The target is an isochorismatase-like domain-containing protein from Enterococcus.

Target sequence: MSKSALLVVDVQTGTIAPLIGKEPFLKNVNAVIDQFHKKRLPVVLIKKAGYGELSPKLHQEACDLVVTKVQMNTFKAAEFKTLMEENDFENFVVVGLMSNACVQATCKGALAEGFPVTLIEDAHDSVLKPIRNIWNKKLKNAGVMTMTTKEYIEKLKKE

Starting binder sequence: MKKILFAKFRNGDLVHLNFAFIDEKTGEVVDDVVFVEGDPEFREEAEKILKKYGFKPEDLDKMKNMSKEELKKFFEEKGIKVKIVEPD

Computed backbone of the complex, before any changes:
Amino acid sequence: MSKSALLVVDVQTGTIAPLIGKEPFLKNVNAVIDQFHKKRLPVVLIKKAGYGELSPKLHQEACDLVVTKVQMNTFKAAEFKTLMEENDFENFVVVGLMSNACVQATCKGALAEGFPVTLIEDAHDSVLKPIRNIWNKKLKNAGVMTMTTKEYIEKLKKE
Amino acid sequence: MKKILFAKFRNGDLVHLNFAFIDEKTGEVVDDVVFVEGDPEFREEAEKILKKYGFKPEDLDKMKNMSKEELKKFFEEKGIKVKIVEPD
């Protein structure tokens, strides 16, 4: 079984506040987090400096890894590079905020580093809702695997 | 004529400007921008995309302080049909 790590990108008080439909978004993010915890797979909670604390609504556990970055692309962050050296991550699953900013930059960053990456289609979001849909298409065309929260959880249960 | 969805809001001291540029014939989003005041990386990327649509860097600074009515007039003067989306 390949070792997936979940990247929960920038789900913070400052990034979530402007969203319409916060609750369905958070439900999906937490559903993926819960499955990673159940499978004892790594969860990496990412903070962008200046955007507040991690959302208290995240199903965060003490064992979860936390990374702070100043860049959109997580793979450029020194703390994340250190984490990569300490762990044998084989592929990444991406959820979080915002579809057209840190999420897409992180997905493209994973591809550029040679990692398979799965974007959970309904566990990332933007203030203007059509933006999520177009970035699902753009990232799929760029080589990111995409699937819904439900599809991904069903896939994990079979593994 | 160009059409956009636009949202402006404050989250604490952070002003967010969001643009989705729409192809009027298909209704599809063809470009998008997020700008956050005080974050240079967002400004740089926003300026790059917005230049294609006739925006100058100083326009971002003006828009952060505009009311909804001022924004409508501003976009009209640029020949842009705008729908302003309000965060709940």

All structures and outcomes here are model predictions, and none has been measured in an experiment.

The first candidate is D32E+E45D. On the binder's third strand, Asp32 hydrogen-bonds to target Asn100 and Trp135, touches Ile131 and forms a salt bridge with Lys138; binder Glu45, in the first helix, makes no lasting contact. The pair ranks about level with the start, which remains the running best. Glu32 keeps the hydrogen bonds but loses the salt bridge, a loss perhaps offset by a new one between binder Glu41 and target Lys48.

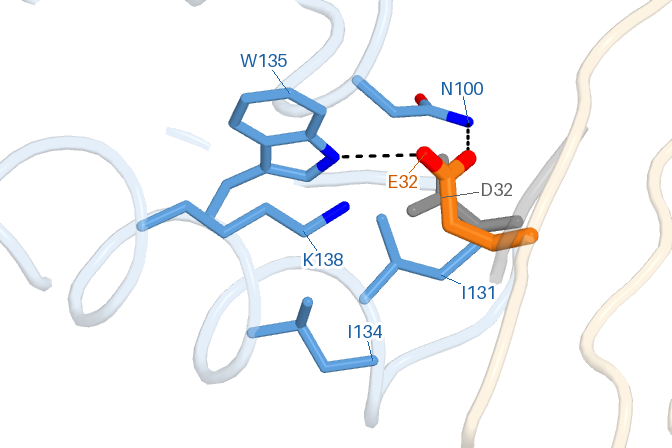
D32E, with the old side chain in gray, the new one in orange, and target Asn100, Ile131, Ile134, Trp135 and Lys138 in blue. These views use one predicted model apiece and draw its polar contacts as dashes; a bond that most other predictions lack is treated as absent in the text.

E28P changes a binder loop glutamate that has no consistent partner on the target. It ranks far worse. The model cannot place this binder with confidence, so contacts offer no explanation, though proline may restrict the backbone in a way the loop cannot accommodate.

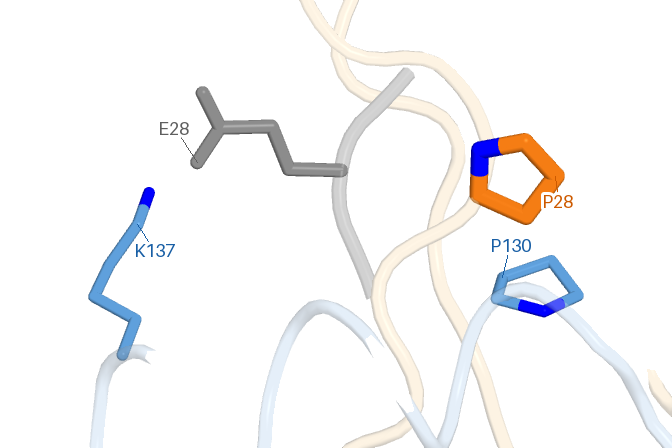
E28P overlaid on the earlier design's pose, near target Pro130 and Lys137.

Next door in that loop, V29F replaces a valine resting on target Pro130. The calculation favors it, making this the running best. Phe29 reaches target Ile134 as well as Pro130, and covering more of this nonpolar helix surface plausibly helps. Elsewhere, binder Ala7 meets target Leu128, binder Asp31 pairs with target Lys138, and binder Asp88 gains a backbone hydrogen bond with target Pro18.

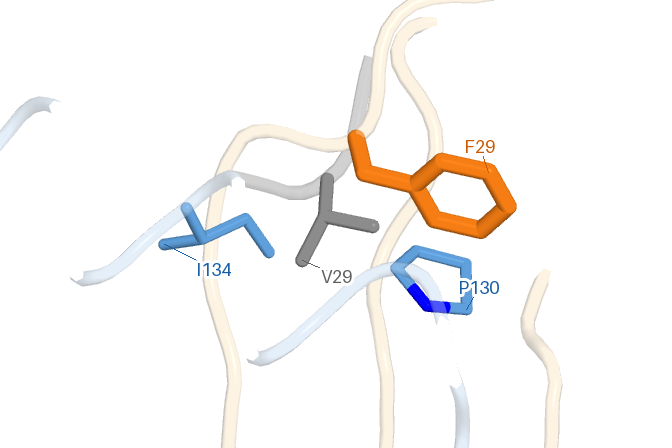
V29F beside target Pro130 and Ile134.

N11V, on the first strand, removes an asparagine that hydrogen-bonds to the backbone of target Gly14. The ranking hardly moves, and the swap is not kept. Val11 lies against target Gly14 and Tyr51, so added nonpolar contact may roughly repay the lost bond.

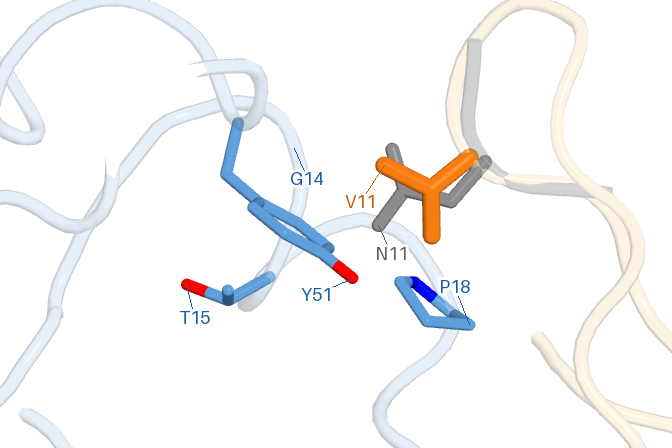
N11V with target Gly14, Thr15, Pro18 and Tyr51.

A20F+E41Q alters a second-strand alanine that grazes target Leu128 and Ile131, and a first-helix glutamate that hydrogen-bonds to the backbone of target Met72. By the model, this candidate is less likely to bind. Phe20 contacts target Ile131, while Gln41 leaves Met72 for target Val70. The binder's Asp31 salt bridge and Asp88 backbone bond also disappear. Either the missing Met72 bond or crowding by the new ring could be responsible.

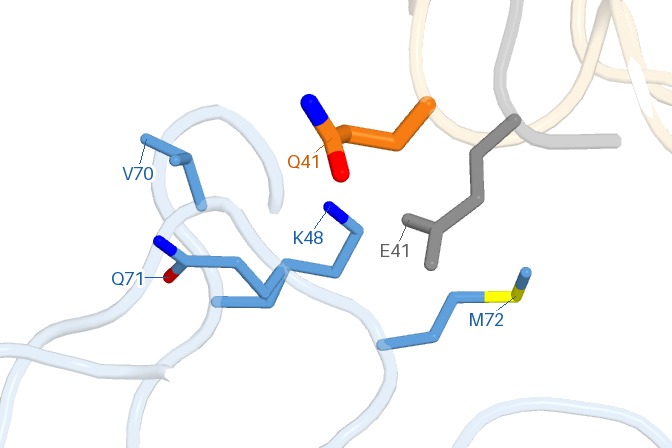
E41Q among target Lys48, Val70, Gln71 and Met72.

In F6R+D88L, first-strand Phe6 only brushes target Leu128, whereas the binder's terminal Asp88 bonds to target Pro18, touches Ile20 and forms a salt bridge with Lys22. The calculation strongly disfavors the pair. Arg6 stays marginal, Leu88 retains only Ile20, and binder Val85 and Pro87 lose contacts too. A loosened tail is a reasonable guess, but arginine could also be disturbing the binder's fold.

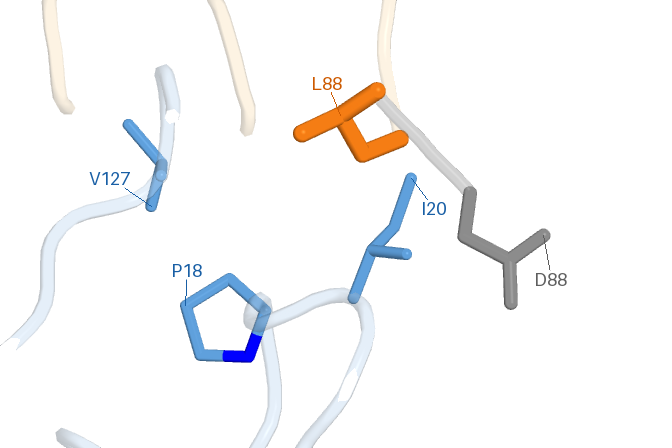
D88L, with the old binder overlaid on the new pose, near target Pro18, Ile20 and Val127.

F9W enlarges a first-strand ring that sits against target Pro18 and Val127. This candidate is predicted to bind more tightly and becomes the running best. Trp9 keeps those partners and adds target Met98, suggesting that the broader ring fills this nonpolar patch more fully. Binder His16 also gains a hydrogen bond to target Tyr51, and binder Asn11 shifts its bond from target Gly14 to Gly50.

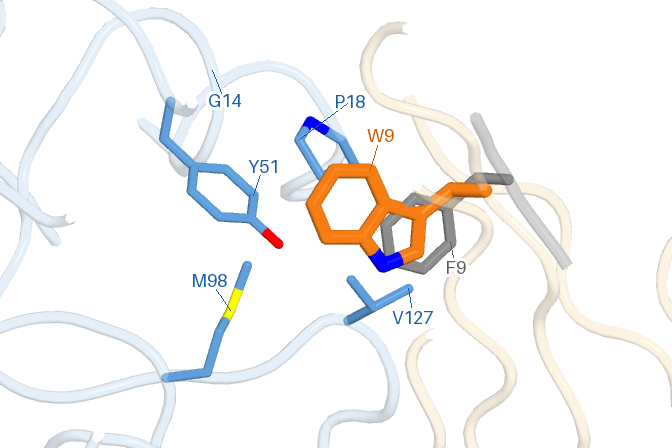
F9W with target Gly14, Pro18, Tyr51, Met98 and Val127.

F29V restores the original loop valine where phenylalanine covers target Pro130 and Ile134. The two versions rank about equally, so Phe29 stays. With Trp9 present, valine also reaches both target residues, which suggests that contact with Ile134 matters more than having a ring here.

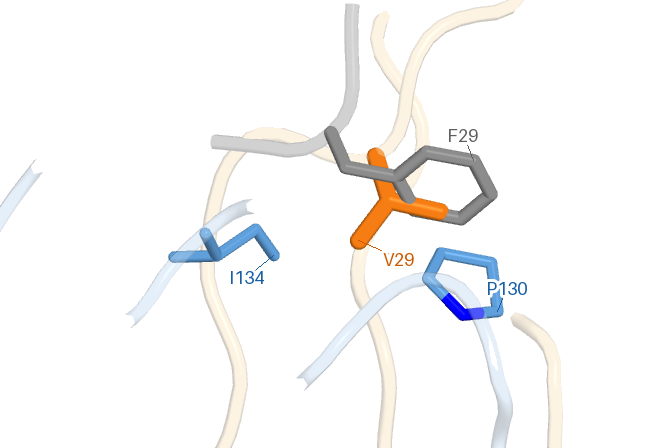
F29V next to target Pro130 and Ile134.

D32A strips away the carboxylate that engages target Asn100, Trp135 and Lys138. Predicted binding is weaker. Ala32 touches target Ile131 and Ile134 but makes no hydrogen bond or salt bridge. Since the earlier Glu32 candidate held its rank without that salt bridge, the hydrogen bonds look like the more important loss.

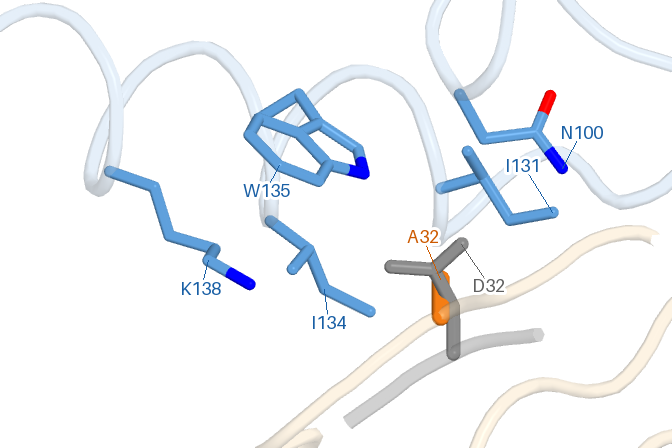
D32A facing target Asn100, Ile131, Ile134, Trp135 and Lys138.

On the second strand, N18F replaces an asparagine lying against target Leu128. It ranks worse than the running best. Phe18 spreads over target Met98, Val127 and Leu128, but binder Trp9 loses Met98 and Val127. The two large rings appear to compete for the same surface.

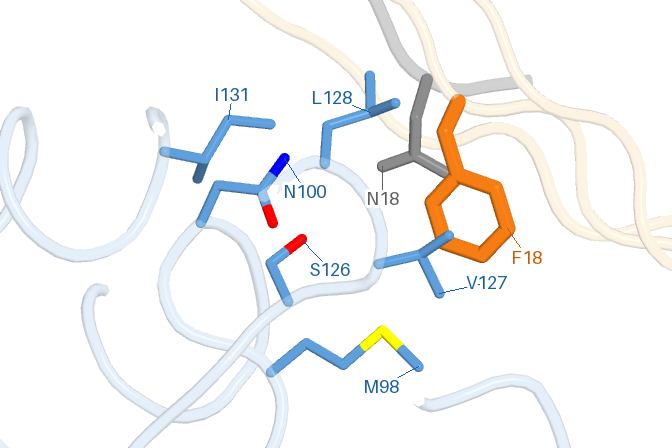
N18F amid target Met98, Asn100, Val127, Leu128 and Ile131.

F42K+D88M changes a first-helix phenylalanine nestled against target Met72 and Ala101, along with the terminal aspartate that holds target Pro18, Ile20 and Lys22. The combination is disfavored by the calculation. Lys42 keeps only Met72, Met88 merely skims the target, and binder Glu41 loses its bond to the Met72 backbone. Putting charge on a nonpolar patch and removing it beside a lysine could each be costly.

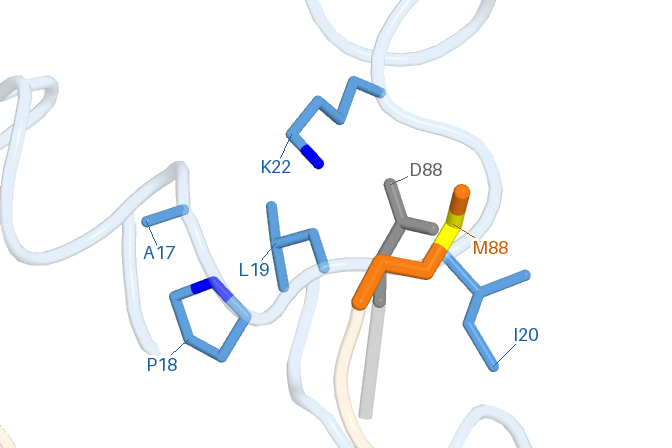
D88M near target Ala17, Pro18, Leu19, Ile20 and Lys22.

L5N puts a polar side chain on the first strand, where leucine touches target Leu128 and Pro130. Predicted binding is essentially unchanged, and Leu5 is retained. Asn5 keeps Leu128 but lets go of Pro130, so that contact seems to contribute little from this position.

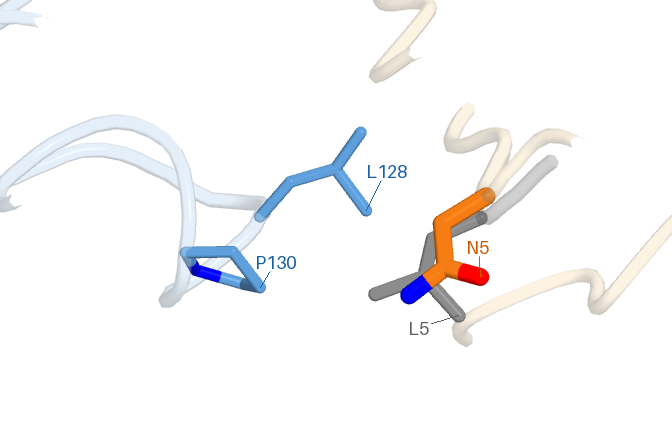
L5N beside target Leu128 and Pro130.

L14F exchanges a second-strand leucine that leans on target Tyr51. By the model, the candidate is about as likely to bind as the running best, and it is set aside. Phe14 touches target Gly50 as well as Tyr51, so there appears to be room for a ring but little to gain from one.

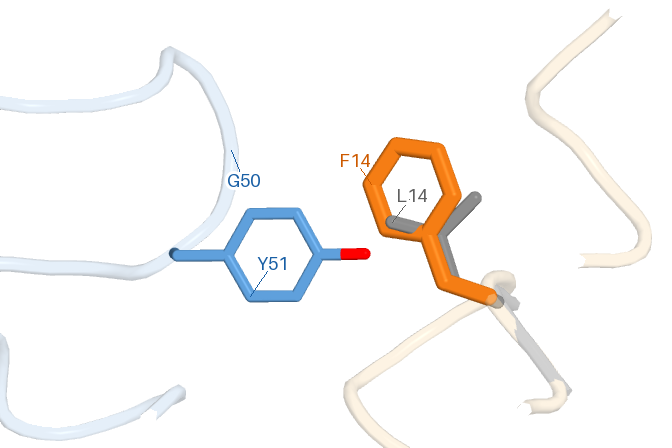
L14F against target Gly50 and Tyr51.

In N11V+V34A, the outgoing Asn11 bonds to the backbone of target Gly50 and touches Tyr51, while third-strand Val34 contacts target Asn100. The pair ranks better, and both swaps are carried forward. Val11 settles against target Gly14 and Tyr51, Ala34 scarcely reaches Asn100, and binder Trp9 loses target Met98. The contacts do not readily explain the gain. N11V alone was neutral before Trp9 arrived, so the benefit could come from that new setting, from Ala34, or from both.

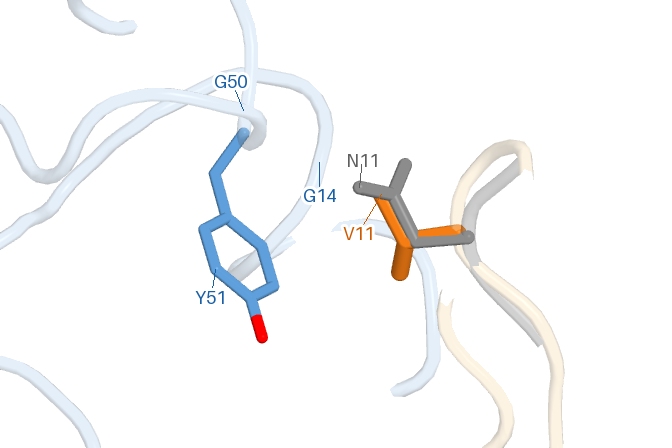
N11V with target Gly14, Gly50 and Tyr51.

N18T+V36A changes an asparagine that now hydrogen-bonds to target Asn100 and touches Leu128, plus a third-strand valine at the fringe of target Tyr51. The calculation shows no real preference, and neither swap is adopted. Thr18 keeps Leu128 without the hydrogen bond, while binder Trp9 regains target Met98 and binder Leu14 loses target Tyr51. Small gains and losses may cancel.

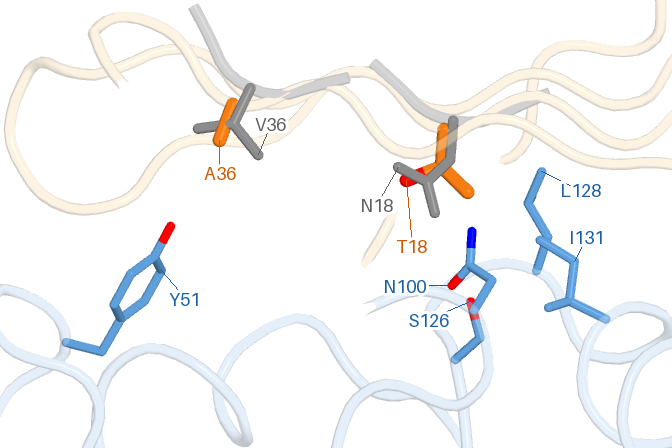
N18T+V36A with target Tyr51, Asn100, Ser126, Leu128 and Ile131.

F19I+K78R involves a second-strand phenylalanine in only glancing contact with target Leu128 and Ile131, and a third-helix lysine with no stable target partner. It ranks about the same, leaving the running best in place. Ile19 remains peripheral and Arg78 finds no steady contact, which probably explains the tie. Binder Asp32 loses its salt bridge to target Lys138, again without evident cost.

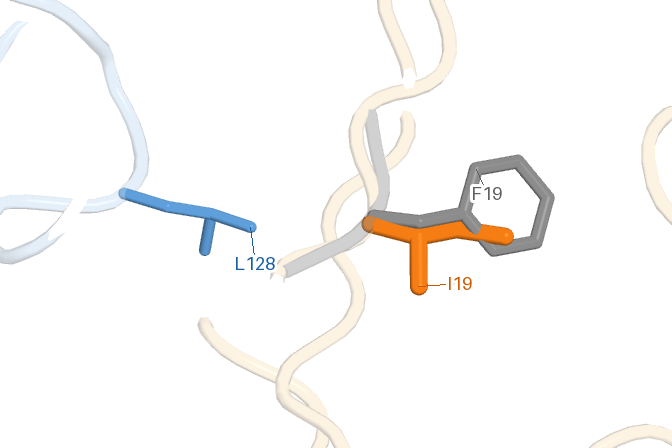
F19I near target Leu128.

W9M substitutes a flexible chain for the ring lying on target Pro18 and Val127. This candidate is predicted to bind far more weakly. Met9 still touches both, but binder His16 loses its hydrogen bond to target Tyr51, binder Asp32 its salt bridge, and binder Pro87 its contact with target Val127. A broad, rigid ring likely supports the surrounding interface in a way methionine cannot.

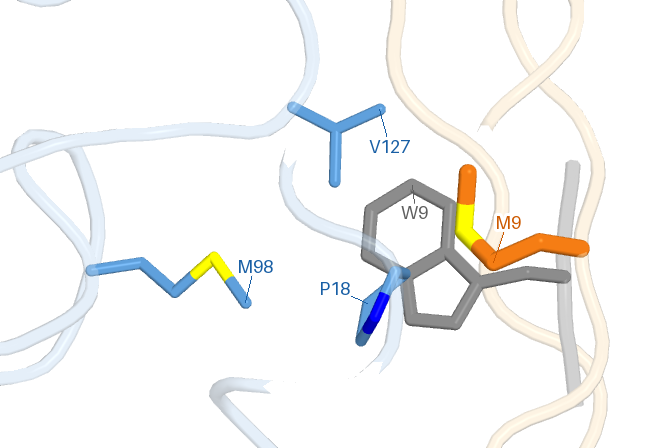
W9M with target Pro18, Met98 and Val127.

The best design overall carries F9W+N11V+V29F+V34A. It ranks far better than the start, and its interface is predicted with confidence.

Final binder sequence: MKKILFAKWRVGDLVHLNFAFIDEKTGEFVDDVAFVEGDPEFREEAEKILKKYGFKPEDLDKMKNMSKEELKKFFEEKGIKVKIVEPD

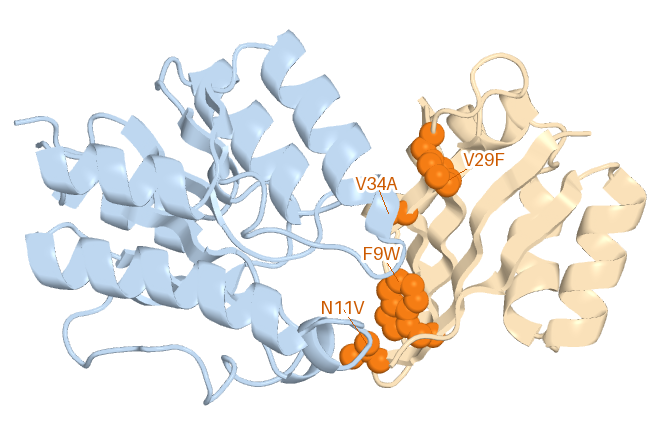
The final complex, with the target in pale blue, the binder in pale orange and the side chains changed from the start as orange spheres.

Against this target, the predictions favor a large aromatic at binder position 9, over target Pro18 and Val127, with tryptophan preferred to phenylalanine and strongly preferred to methionine. They also favor a carboxylate at binder position 32 that can hydrogen-bond to target Asn100 and Trp135, and a nonpolar residue at position 29 that reaches target Pro130 and Ile134. Binder Val11 and Ala34 are favored as a pair.

Evidence from paired swaps, which is less certain, supports keeping binder Glu41 and Phe42 against target Met72, and binder Asp88 beside target Pro18 and Lys22. Binder positions 5, 14, 19 and 36 tolerate the changes tried, as does threonine at 18. The predictions argue against proline at binder position 28, alanine at 32, and a bulky ring at 18, where extra contact seems to come at the expense of the binder's own Trp9.